# Antibody Fv substitutions against a Flavobacteriaceae heavy-metal-associated domain-containing protein

The target is a heavy-metal-associated domain-containing protein from Flavobacteriaceae, possibly a single domain of it.

Target sequence: MKNISLNIPDMQSAHCQMRVKNAIQDIDGISIDKVEPGTVSFTVANEQSQVLAIHAIEQAGYTVNPSDNQDTANDAPACCTTK

Starting Fv, with the heavy chain (HC) and light chain (LC) each numbered sequentially: VH: EVQLVESGGGLIQPGGSLRLSCAASGLTLSRYQISWVRQAPGKGLEWVSVISTVGITDYADSVKGRFTISRDNSKNTLYLQMNSLRAEDTAVYYCARLGVSSSSWGQGTLVTVSS VL: DIQMTQSPSSLSASVGDRVTITCQASQDIDGDVNWYQQKPGKAPKLLIYDASKLQTGVPSRFSGSGSGTDFTFTISSLQPEDIATYYCQQMYNYPYTFGQGTRLEIK

Modelled complex:
């Protein structure tokens, strides 16, 4: 079991929070811990459930910024790339 | 400033292949789902394909099996490999970040499929 | 796939007129609709998101409303620079389908 927290800047309203919750709540191996403005936390049984959750949230049109090391991406966020 | 710049369009015969590129600056492509959207001359917008941040892809039925979306994170570049091209694939092709509260679009690259 | 049926396909109006464009989704998509403006030779520009929210920098004469299946885009007082084609797009699920477009002209 692994605890995952995702930053979702566009998920600020109750409507957006419900949209994100509905996108992931029926995924096998997932248990939603908390949904609050800009953040969703959940527990996953395996990495595949985490991948499906991120995909479902993005499919709903929301940008997902990982809050911890659930992926090993080396890319800087766009806001951190200055010219 | 976010910039998306498409390239690789041109004239090709039916049955041919073409690879489109979308180079990004001011935006790290691997952190967003990115789409290809096309517009035939004088026609409306048609969503073509998407790649998610976790590498999952999807396609419009009209291009499934012929087009492949991919991304090279080291070059911050999105690709659309188009095979078995048909006259109806003639369009301006845009790469776009499509979100619920924002969007970023390139200026498009023209693909013409004609004998 | 979710179809977005946009009406009218074209329309002509005078400066200062109130302009209304509609989109109907083939299924309930909550409020997950964006509205875009596209001027000739340019990429589309997002005006309205989440059915009713105005994008930063977009003039307040533009507005949107609706939920479920029926959505409306309004220009309260048409300006000469509003000549463009307008599209709705659903963001509920893949494929992110667009309406057919409404070509707006000034008389």
């Amino acid at each position: 079991m692994k605890n995952i927290s995702l930053n979702i800047p566009d998920m600020q309203s109750a409507h957006c929070q419900m949209r994100v919750k509905n996108a992931i709540q029926d995924i096998d191996g997932i248990s939603i811990d908390k949904v609050e403005p800009g953040t969703v936390s959940f527990t996953v049984a395996n990495e595949q459930s985490q991948v499906l959750a991120i995909h479902a949230i993005e499919q709903a049109g929301y940008t997902v910024n990982p809050s911890d090391n659930q992926d090993t991406a080396n890319d800087a966020p766009a806001c951190c790339t200055t010219k | 400033e976010v910039q998306l710049v498409e390239s690789g369009g041109g004239l090709i015969q039916p049955g041919g292949s073409l690879r489109l590129s979308c180079a990004a600056s001011g935006l790290t492509l691997s952190r967003y789902q990115i789409s290809w959207v096309r517009q035939a001359p004088g026609k409306g917008l048609e969503w073509v394909s998407v790649i998610s941040t976790v590498g999952i892809t999807d396609y419009a039925d009209s291009v499934k099996g012929r087009f492949t979306i991919s991304r090279d994170n080291s070059k911050n570049t999105l690709y659309l490999q188009m095979n078995s091209l048909r006259a109806e694939d003639t369009a301006v092709y845009y790469c776009a970040r499509l979100g619920v509260s924002s969007s970023s679009w390139g200026q498009g690259t023209l693909v013409t499929v004609s004998s | 796939d979710i179809q977005m049926t946009q009406s009218p396909s074209s329309l002509s109006a005078s400066v200062g007129d109130r302009v209304t464009i509609t989109c109907q989704a083939s299924q309930d998509i909550d409020g997950d609709v964006n509205w875009y403006q596209q001027k000739p030779g340019k990429a589309p520009k997002l005006l309205i998101y989440d059915a009713s929210k105005l994008q930063t920098g977009v003039p307040s004469r533009f507005s949107g409303s609706g939920s479920g299946t029926d959505f409306t885009f309004t220009i309260s007082s048409l300006q000469p620079e509003d000549i463009a084609t307008y599209y709705c797009q659903q963001m509920y699920n893949y494929p992110y389908t667009f309406g057919q477009g409404t070509r707006l002209e000034i008389k």

All structures and binding effects described here are computed predictions, and none has been measured.

## Contacts along the target's loops and helices

Trial 1 makes the substitution HC R31D in CDR-H1, where the arginine hydrogen-bonds to target N65. Predicted binding is essentially unchanged, and the starting design remains the running best. The aspartate lies against target P66 and S67 and hydrogen-bonds to both the backbone and side chain of S67. One set of polar contacts appears to replace another of similar value, despite the reversed charge.

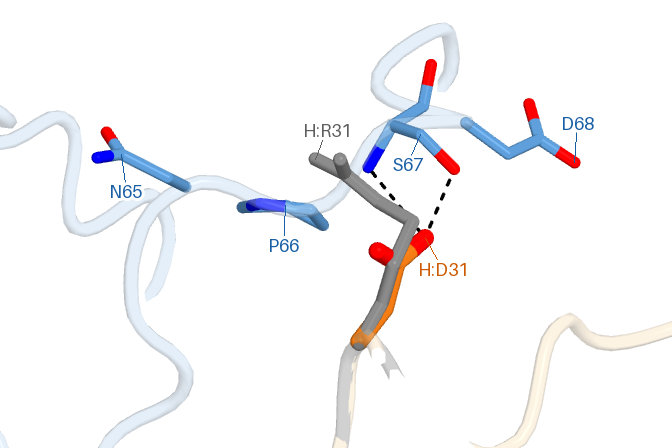
HC R31D is shown near target N65, P66 and S67, with the old side chain gray, the new one orange and target residues blue. Throughout, dashed lines are the polar contacts of just the one model drawn; the text follows the consensus of the predictions, so the two can differ.

Trial 2 tests HC S101D in CDR-H3, replacing a serine that hydrogen-bonds to target D10. The substitution is predicted to impair binding and is dropped. The variant cannot be placed reliably on the target, but repulsion between the new carboxylate and that of target D10 is a plausible cause.

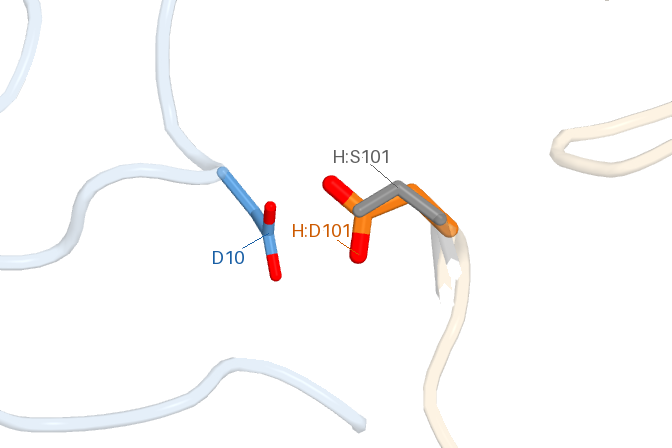
HC S101D is shown beside target D10, with the variant overlaid on the earlier design's pose.

In trial 3, LC Y96L replaces a CDR-L3 tyrosine that hydrogen-bonds to the backbone of target E58 and Q59. Predicted binding is reduced, so the tyrosine stays. The new contacts are uncertain, but leucine is shorter and has no hydroxyl, so the loss of those hydrogen bonds probably contributes.

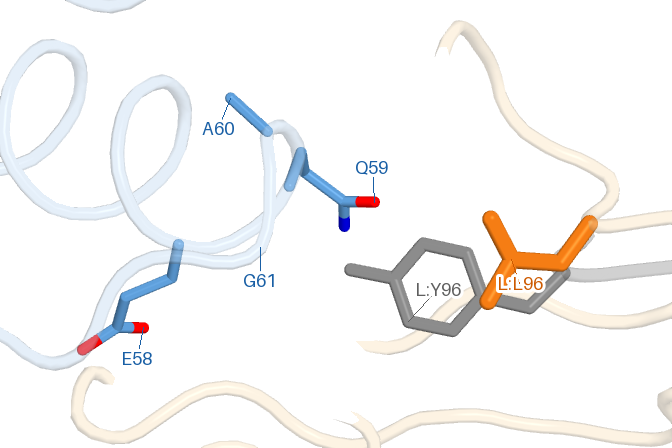
LC Y96L appears with target E58, Q59, A60 and G61.

Trial 4 introduces HC I56T in CDR-H2, where the isoleucine rests against target H55 on a helix. The variant is inferior by the score and is set aside. No dependable model of its complex is available. The smaller, more polar threonine may cover the histidine ring less well.

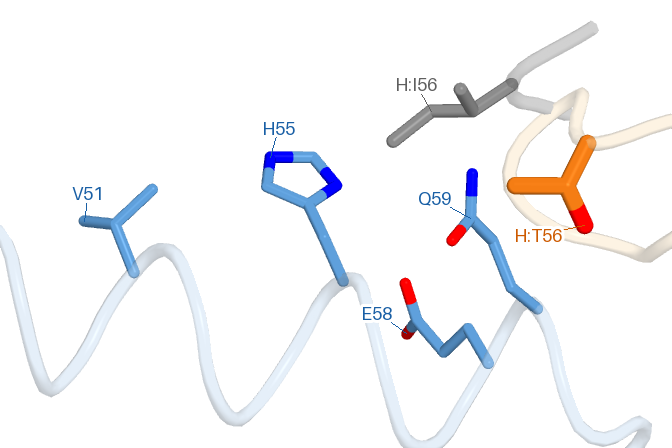
HC I56T is drawn with target V51, H55, E58 and Q59.

Trial 5 returns to the serine that bonds to target D10, this time with HC S101G. Predicted binding stays about the same, and the starting design is retained. The pose is uncertain, although glycine clearly cannot supply a side-chain hydrogen bond. Read alongside trial 2, this suggests that adding a negative charge here costs more than losing the hydroxyl, at least in the starting design.

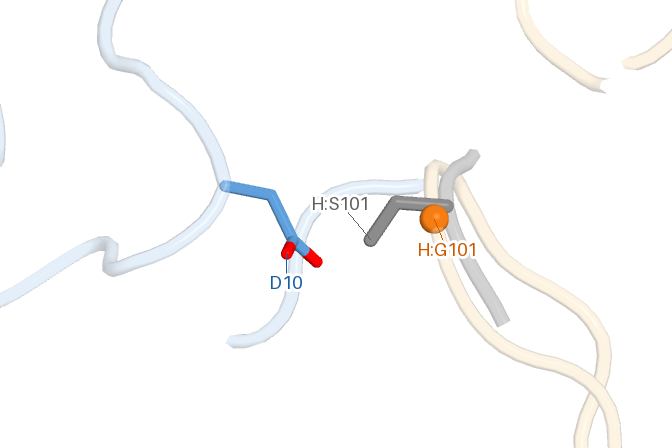
HC S101G is shown beside target D10, with the variant overlaid on the earlier design's pose.

## CDR-H3 and the light-chain loops

Trial 6 combines HC G99T + LC G31M. The CDR-H3 glycine only grazes target G61, and the CDR-L1 glycine has similarly faint contact with target H15. Together the substitutions are expected to enhance affinity greatly, and both enter the running best.

LC M31 now lies against target H15, while HC T99 makes only light contact with target G61 and T63. Nearby, HC R97 gains a hydrogen bond to target T63. Better coverage of the histidine and less flexible loops could both help, but this trial cannot divide the credit between the two substitutions.

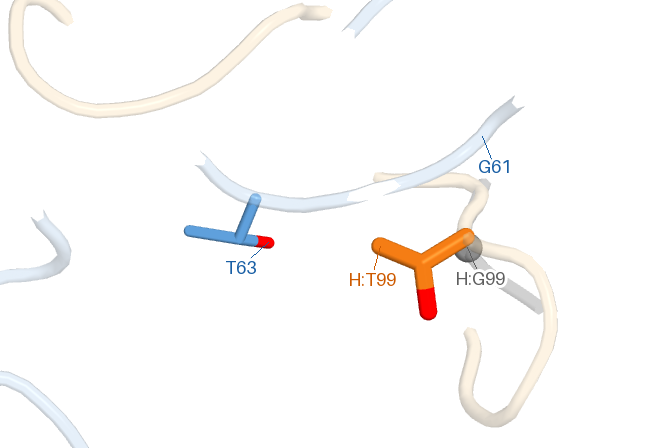
HC G99T is shown with target G61 and T63, with the old binder overlaid on the new pose.

Trial 7 makes LC Y92I in CDR-L3. The tyrosine leans on target R19 and hydrogen-bonds to it through its own backbone. The substitution is predicted to improve binding and is carried forward. Isoleucine keeps the backbone bond but gives up the packing, so the contacts alone do not explain the gain. Its β-branched side chain may favor a loop shape that presents the backbone well to the arginine.

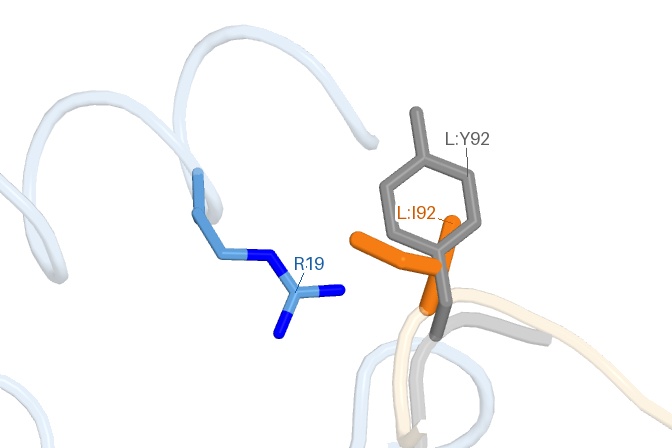
LC Y92I appears next to target R19.

In trial 8, HC T99H replaces the threonine that sits at the fringe of target D10, G61 and T63. Predicted binding is sharply reduced, and the threonine is kept. Histidine hydrogen-bonds to target D10 and T63 and presses against target D10 and Y62. However, HC S101 loses its bond to target D10, and LC I92 loses its backbone bond to target R19. The larger ring seems to gain local contacts at the expense of the wider fit of both chains.

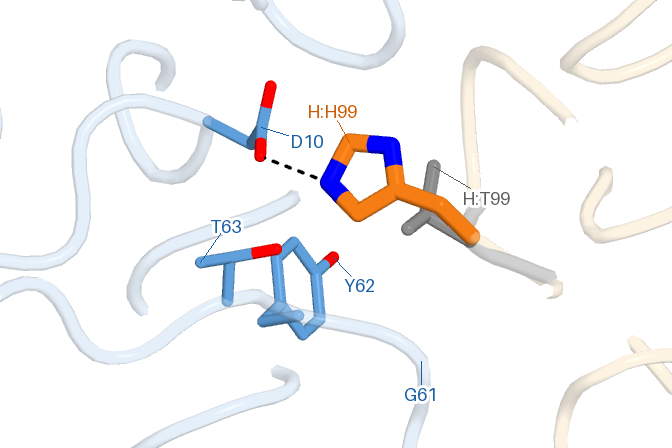
HC T99H is shown among target D10, G61, Y62 and T63, with the old binder overlaid on the new pose.

Trial 9 tests LC Y96D at the tyrosine that reaches the backbone of target E58 and Q59. This variant is far inferior by the score and is discarded. Aspartate finds no stable contact with the target, and the binder shifts, with LC D32 now lying against target H15. A short carboxylate cannot donate hydrogen bonds to backbone carbonyls. Since leucine also falls short here, the position probably depends on tyrosine's combination of reach and a hydroxyl.

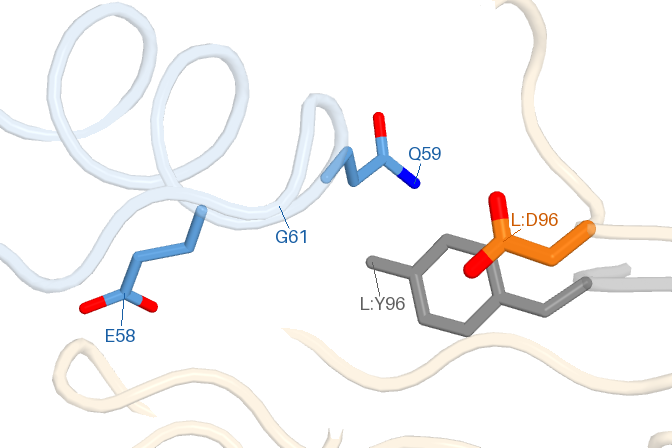
LC Y96D is drawn with target E58, Q59 and G61.

Trial 10 introduces LC M91W in CDR-L3, where the methionine's backbone hydrogen-bonds to target R19. The substitution is expected to reduce affinity and is not adopted. Tryptophan preserves that bond and adds contact with target G61. LC Y96 gains packing against target Q59 but loses its bond to the backbone of target E58, and the bond from LC I92 to target R19 also disappears. The bulky indole likely displaces its neighbors from their preferred geometry.

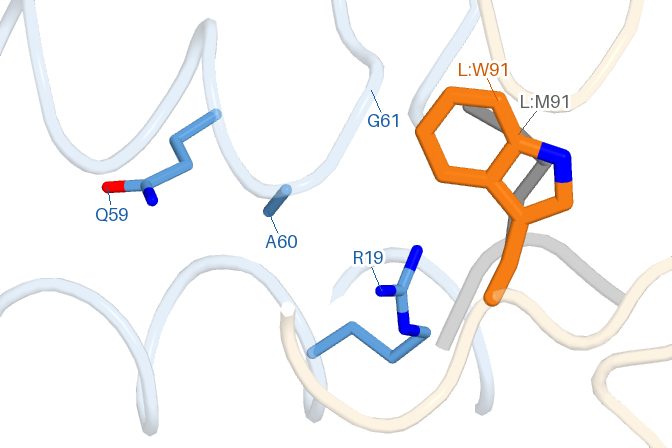
LC M91W appears with target R19, Q59, A60 and G61.

In trial 11, LC I92L swaps the isoleucine, whose backbone bonds to target R19, for its isomer. Predicted binding is reduced, so isoleucine remains. Leucine lacks the backbone bond and merely brushes target Q59 and A60. Because the two residues share size and hydrophobicity, the position of the branch probably matters, perhaps through its effect on the loop backbone.

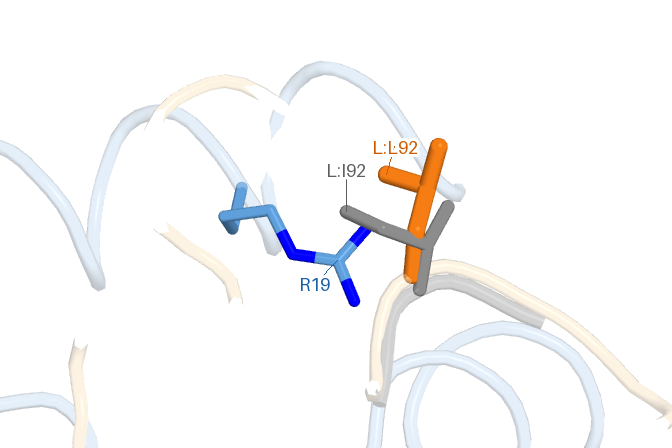
LC I92L is shown beside target R19.

## Around the target helices bearing H55 and R19

Trial 12 makes HC S52W in CDR-H2, where the serine scarcely reaches target H55 and E58. It is predicted to impair binding, and the running best stays as it is. Tryptophan spreads across target H55, E58 and Q59, and the binder's pose moves.

In the new arrangement, HC Q33 and LC Y96 gain bonds to the backbone of target Y62 and G61, respectively, and HC V54 meets target H55. LC Y94 loses its packing against target Q59. The added contacts do not account for the outcome, but the shift suggests that the rigid ring fits only by forcing a less favorable docking.

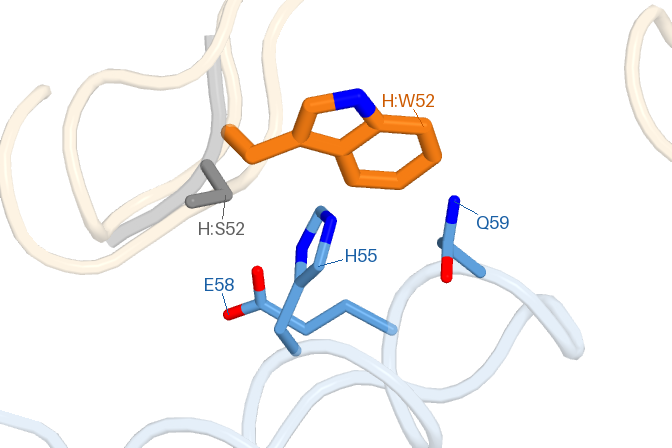
HC S52W is drawn with target H55, E58 and Q59.

Trial 13 tests the reversion HC T99G, removing the threonine that lightly contacts target D10, G61 and T63. The variant is inferior by the score, so threonine stays. Glycine only skims target G61, and the hydrogen bonds from HC R97 to target T63 and from LC I92 to target R19 are lost.

This isolates a contribution from HC T99, although the separate value of LC M31 remains unknown. With both glycine and histidine faring worse, a compact side chain seems to support CDR-H3 without crowding it.

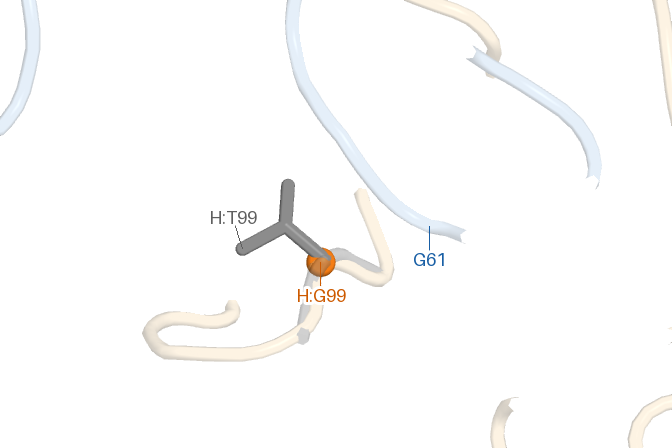
HC T99G is shown near target G61, with the old binder overlaid on the new pose.

In trial 14, LC D32E lengthens a CDR-L1 aspartate that hydrogen-bonds to target H15 and lies against target R19 in a salt bridge. Predicted binding is effectively unchanged, and aspartate is retained. Glutamate reproduces these interactions, though LC D30 no longer rests on target H15. The site appears to accept either length as long as a carboxylate reaches the arginine.

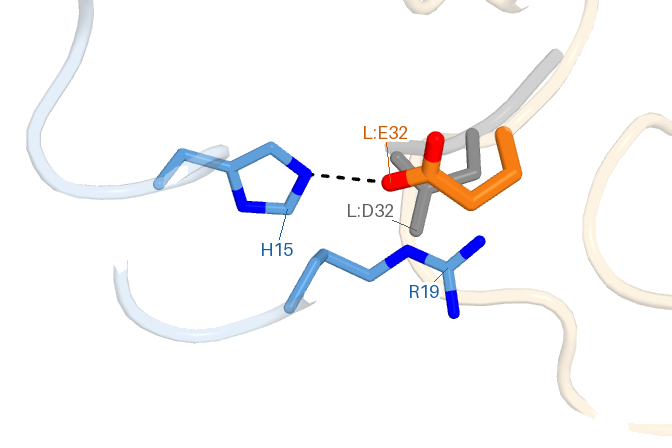
LC D32E appears with target H15 and R19.

Trial 15 introduces HC S52Q at the serine that has only marginal contact with target H55 and E58. Predicted binding is improved, and the substitution joins the running best. Glutamine fits against both residues and hydrogen-bonds to the backbone and side chain of target H55. It probably spans a gap that serine leaves open, and its slim, flexible side chain can adapt to the helix surface more readily than tryptophan can.

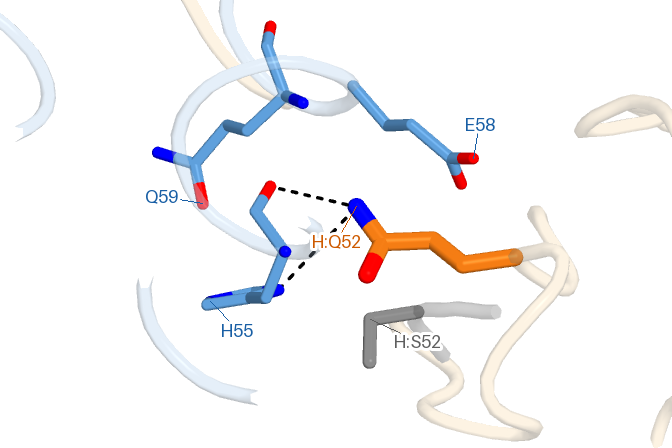
HC S52Q is drawn with target H55, E58 and Q59.

## Polar side chains of the heavy chain

Trial 16 makes HC Y32T in CDR-H1. In the running best, this tyrosine lies against target T63 and hydrogen-bonds to target D75. The substitution is expected to reduce affinity and is dropped. Threonine keeps only a glancing contact with target T63. It also carries a hydroxyl, but is apparently too short to reach target D75 or to replace the ring's surface.

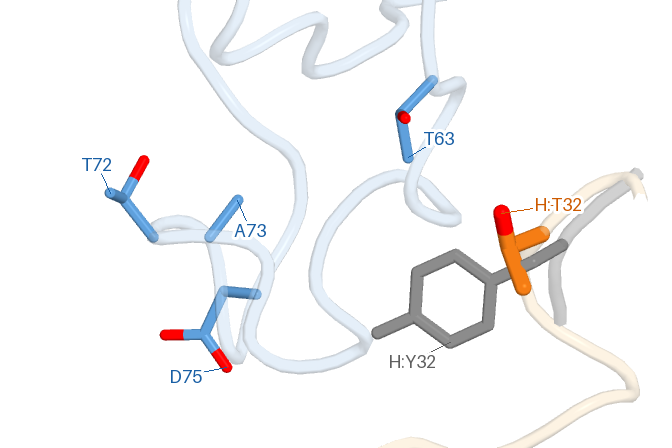
HC Y32T is shown with target T63, T72, A73 and D75.

Trial 17 tests HC T53V in CDR-H2, where threonine sits against target E58 and hydrogen-bonds to it through both backbone and side chain. The substitution is predicted to impair binding severely, and threonine is kept. Valine retains the packing and backbone bond, but the side-chain bond is gone and the pose shifts. Valine has nearly the same shape, with a methyl in place of the hydroxyl, so that hydroxyl likely helps anchor the binder on the glutamate.

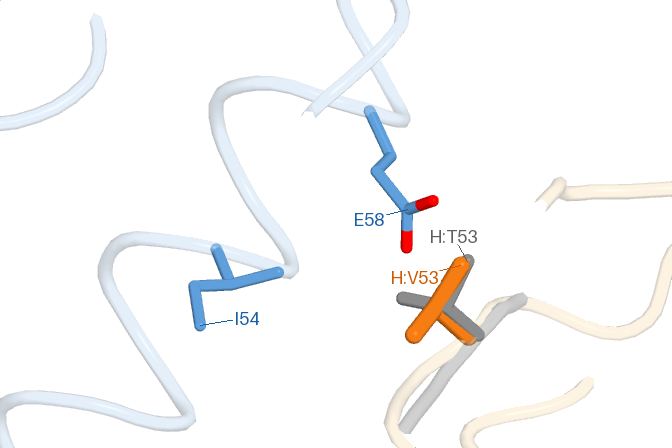
HC T53V appears beside target I54 and E58.

Trial 18 combines HC R31D + HC S101G. At this stage the arginine is only loosely in touch with target V64 and N65, while the serine still bonds to target D10. Predicted binding is greatly reduced, and neither substitution is kept. HC D31 rests on target P66, and HC G101 has no persistent contact. LC Y49 gains a bond to the backbone of target A78, but HC V100 loses its packing against target D10, and LC M91 and LC I92 both lose their backbone bonds to target R19.

Each substitution is about neutral alone in the starting design. The penalty could arise from pairing them or from the substitutions adopted in between, so neither can be blamed individually.

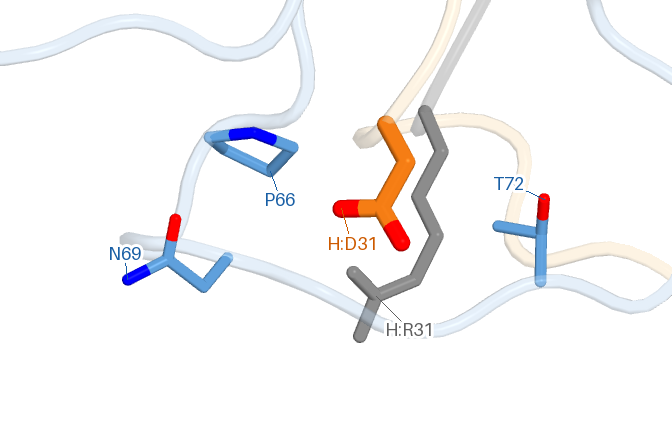
HC R31D is drawn with target P66, N69 and T72.

## The whole interface

The best design overall comes from trial 15 and carries HC S52Q + HC G99T + LC G31M + LC Y92I. It is far superior to the starting design by the score, and its interface is modelled with confidence.

Final sequence: VH: EVQLVESGGGLIQPGGSLRLSCAASGLTLSRYQISWVRQAPGKGLEWVSVIQTVGITDYADSVKGRFTISRDNSKNTLYLQMNSLRAEDTAVYYCARLTVSSSSWGQGTLVTVSS VL: DIQMTQSPSSLSASVGDRVTITCQASQDIDMDVNWYQQKPGKAPKLLIYDASKLQTGVPSRFSGSGSGTDFTFTISSLQPEDIATYYCQQMINYPYTFGQGTRLEIK

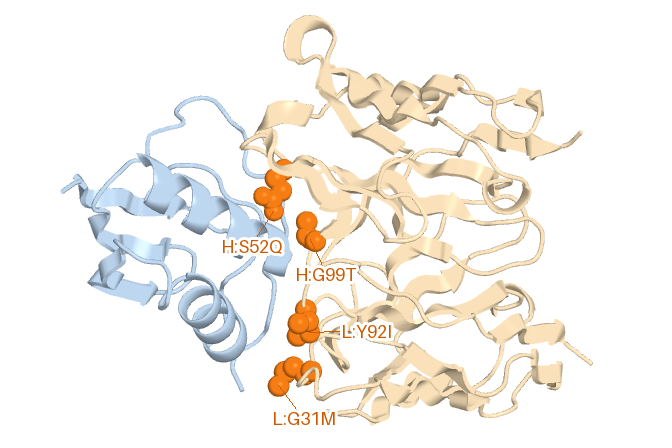
The final complex is shown with the target pale blue, the binder pale orange and the side chains that differ from the start as orange spheres.

On the target helix bearing H55, E58 and Q59, the predictions favor well-placed hydrogen-bonding groups: a threonine hydroxyl at HC 53, a flexible amide at HC 52 and tyrosine at LC 96. HC Q33 adds a bond to the target backbone, and HC V54 and HC I56 supply hydrophobic packing alongside. Around target H15 and R19, the favored arrangement has a carboxylate of either length at LC 32 and isoleucine at LC 92, with the backbone of LC 91 and LC 92 engaging the arginine. LC M31 covers the histidine, though its benefit is only tested as part of a pair.

Against the target's loops, the predictions favor tyrosine's reach at HC 32 and a compact threonine at HC 99. HC R97 engages target T63 and D75, while HC V100 lies over target D10, G61 and Y62.

They disfavor a negative charge at HC 101, bulky rings at HC 52, HC 99 or LC 91, a small polar residue at HC 56, and removal of the hydroxyl at HC 53 or LC 96. Extra contacts tend not to improve predicted binding when they disturb existing hydrogen bonds or move the pose, and substitutions that look neutral alone need checking again when combined in a new background.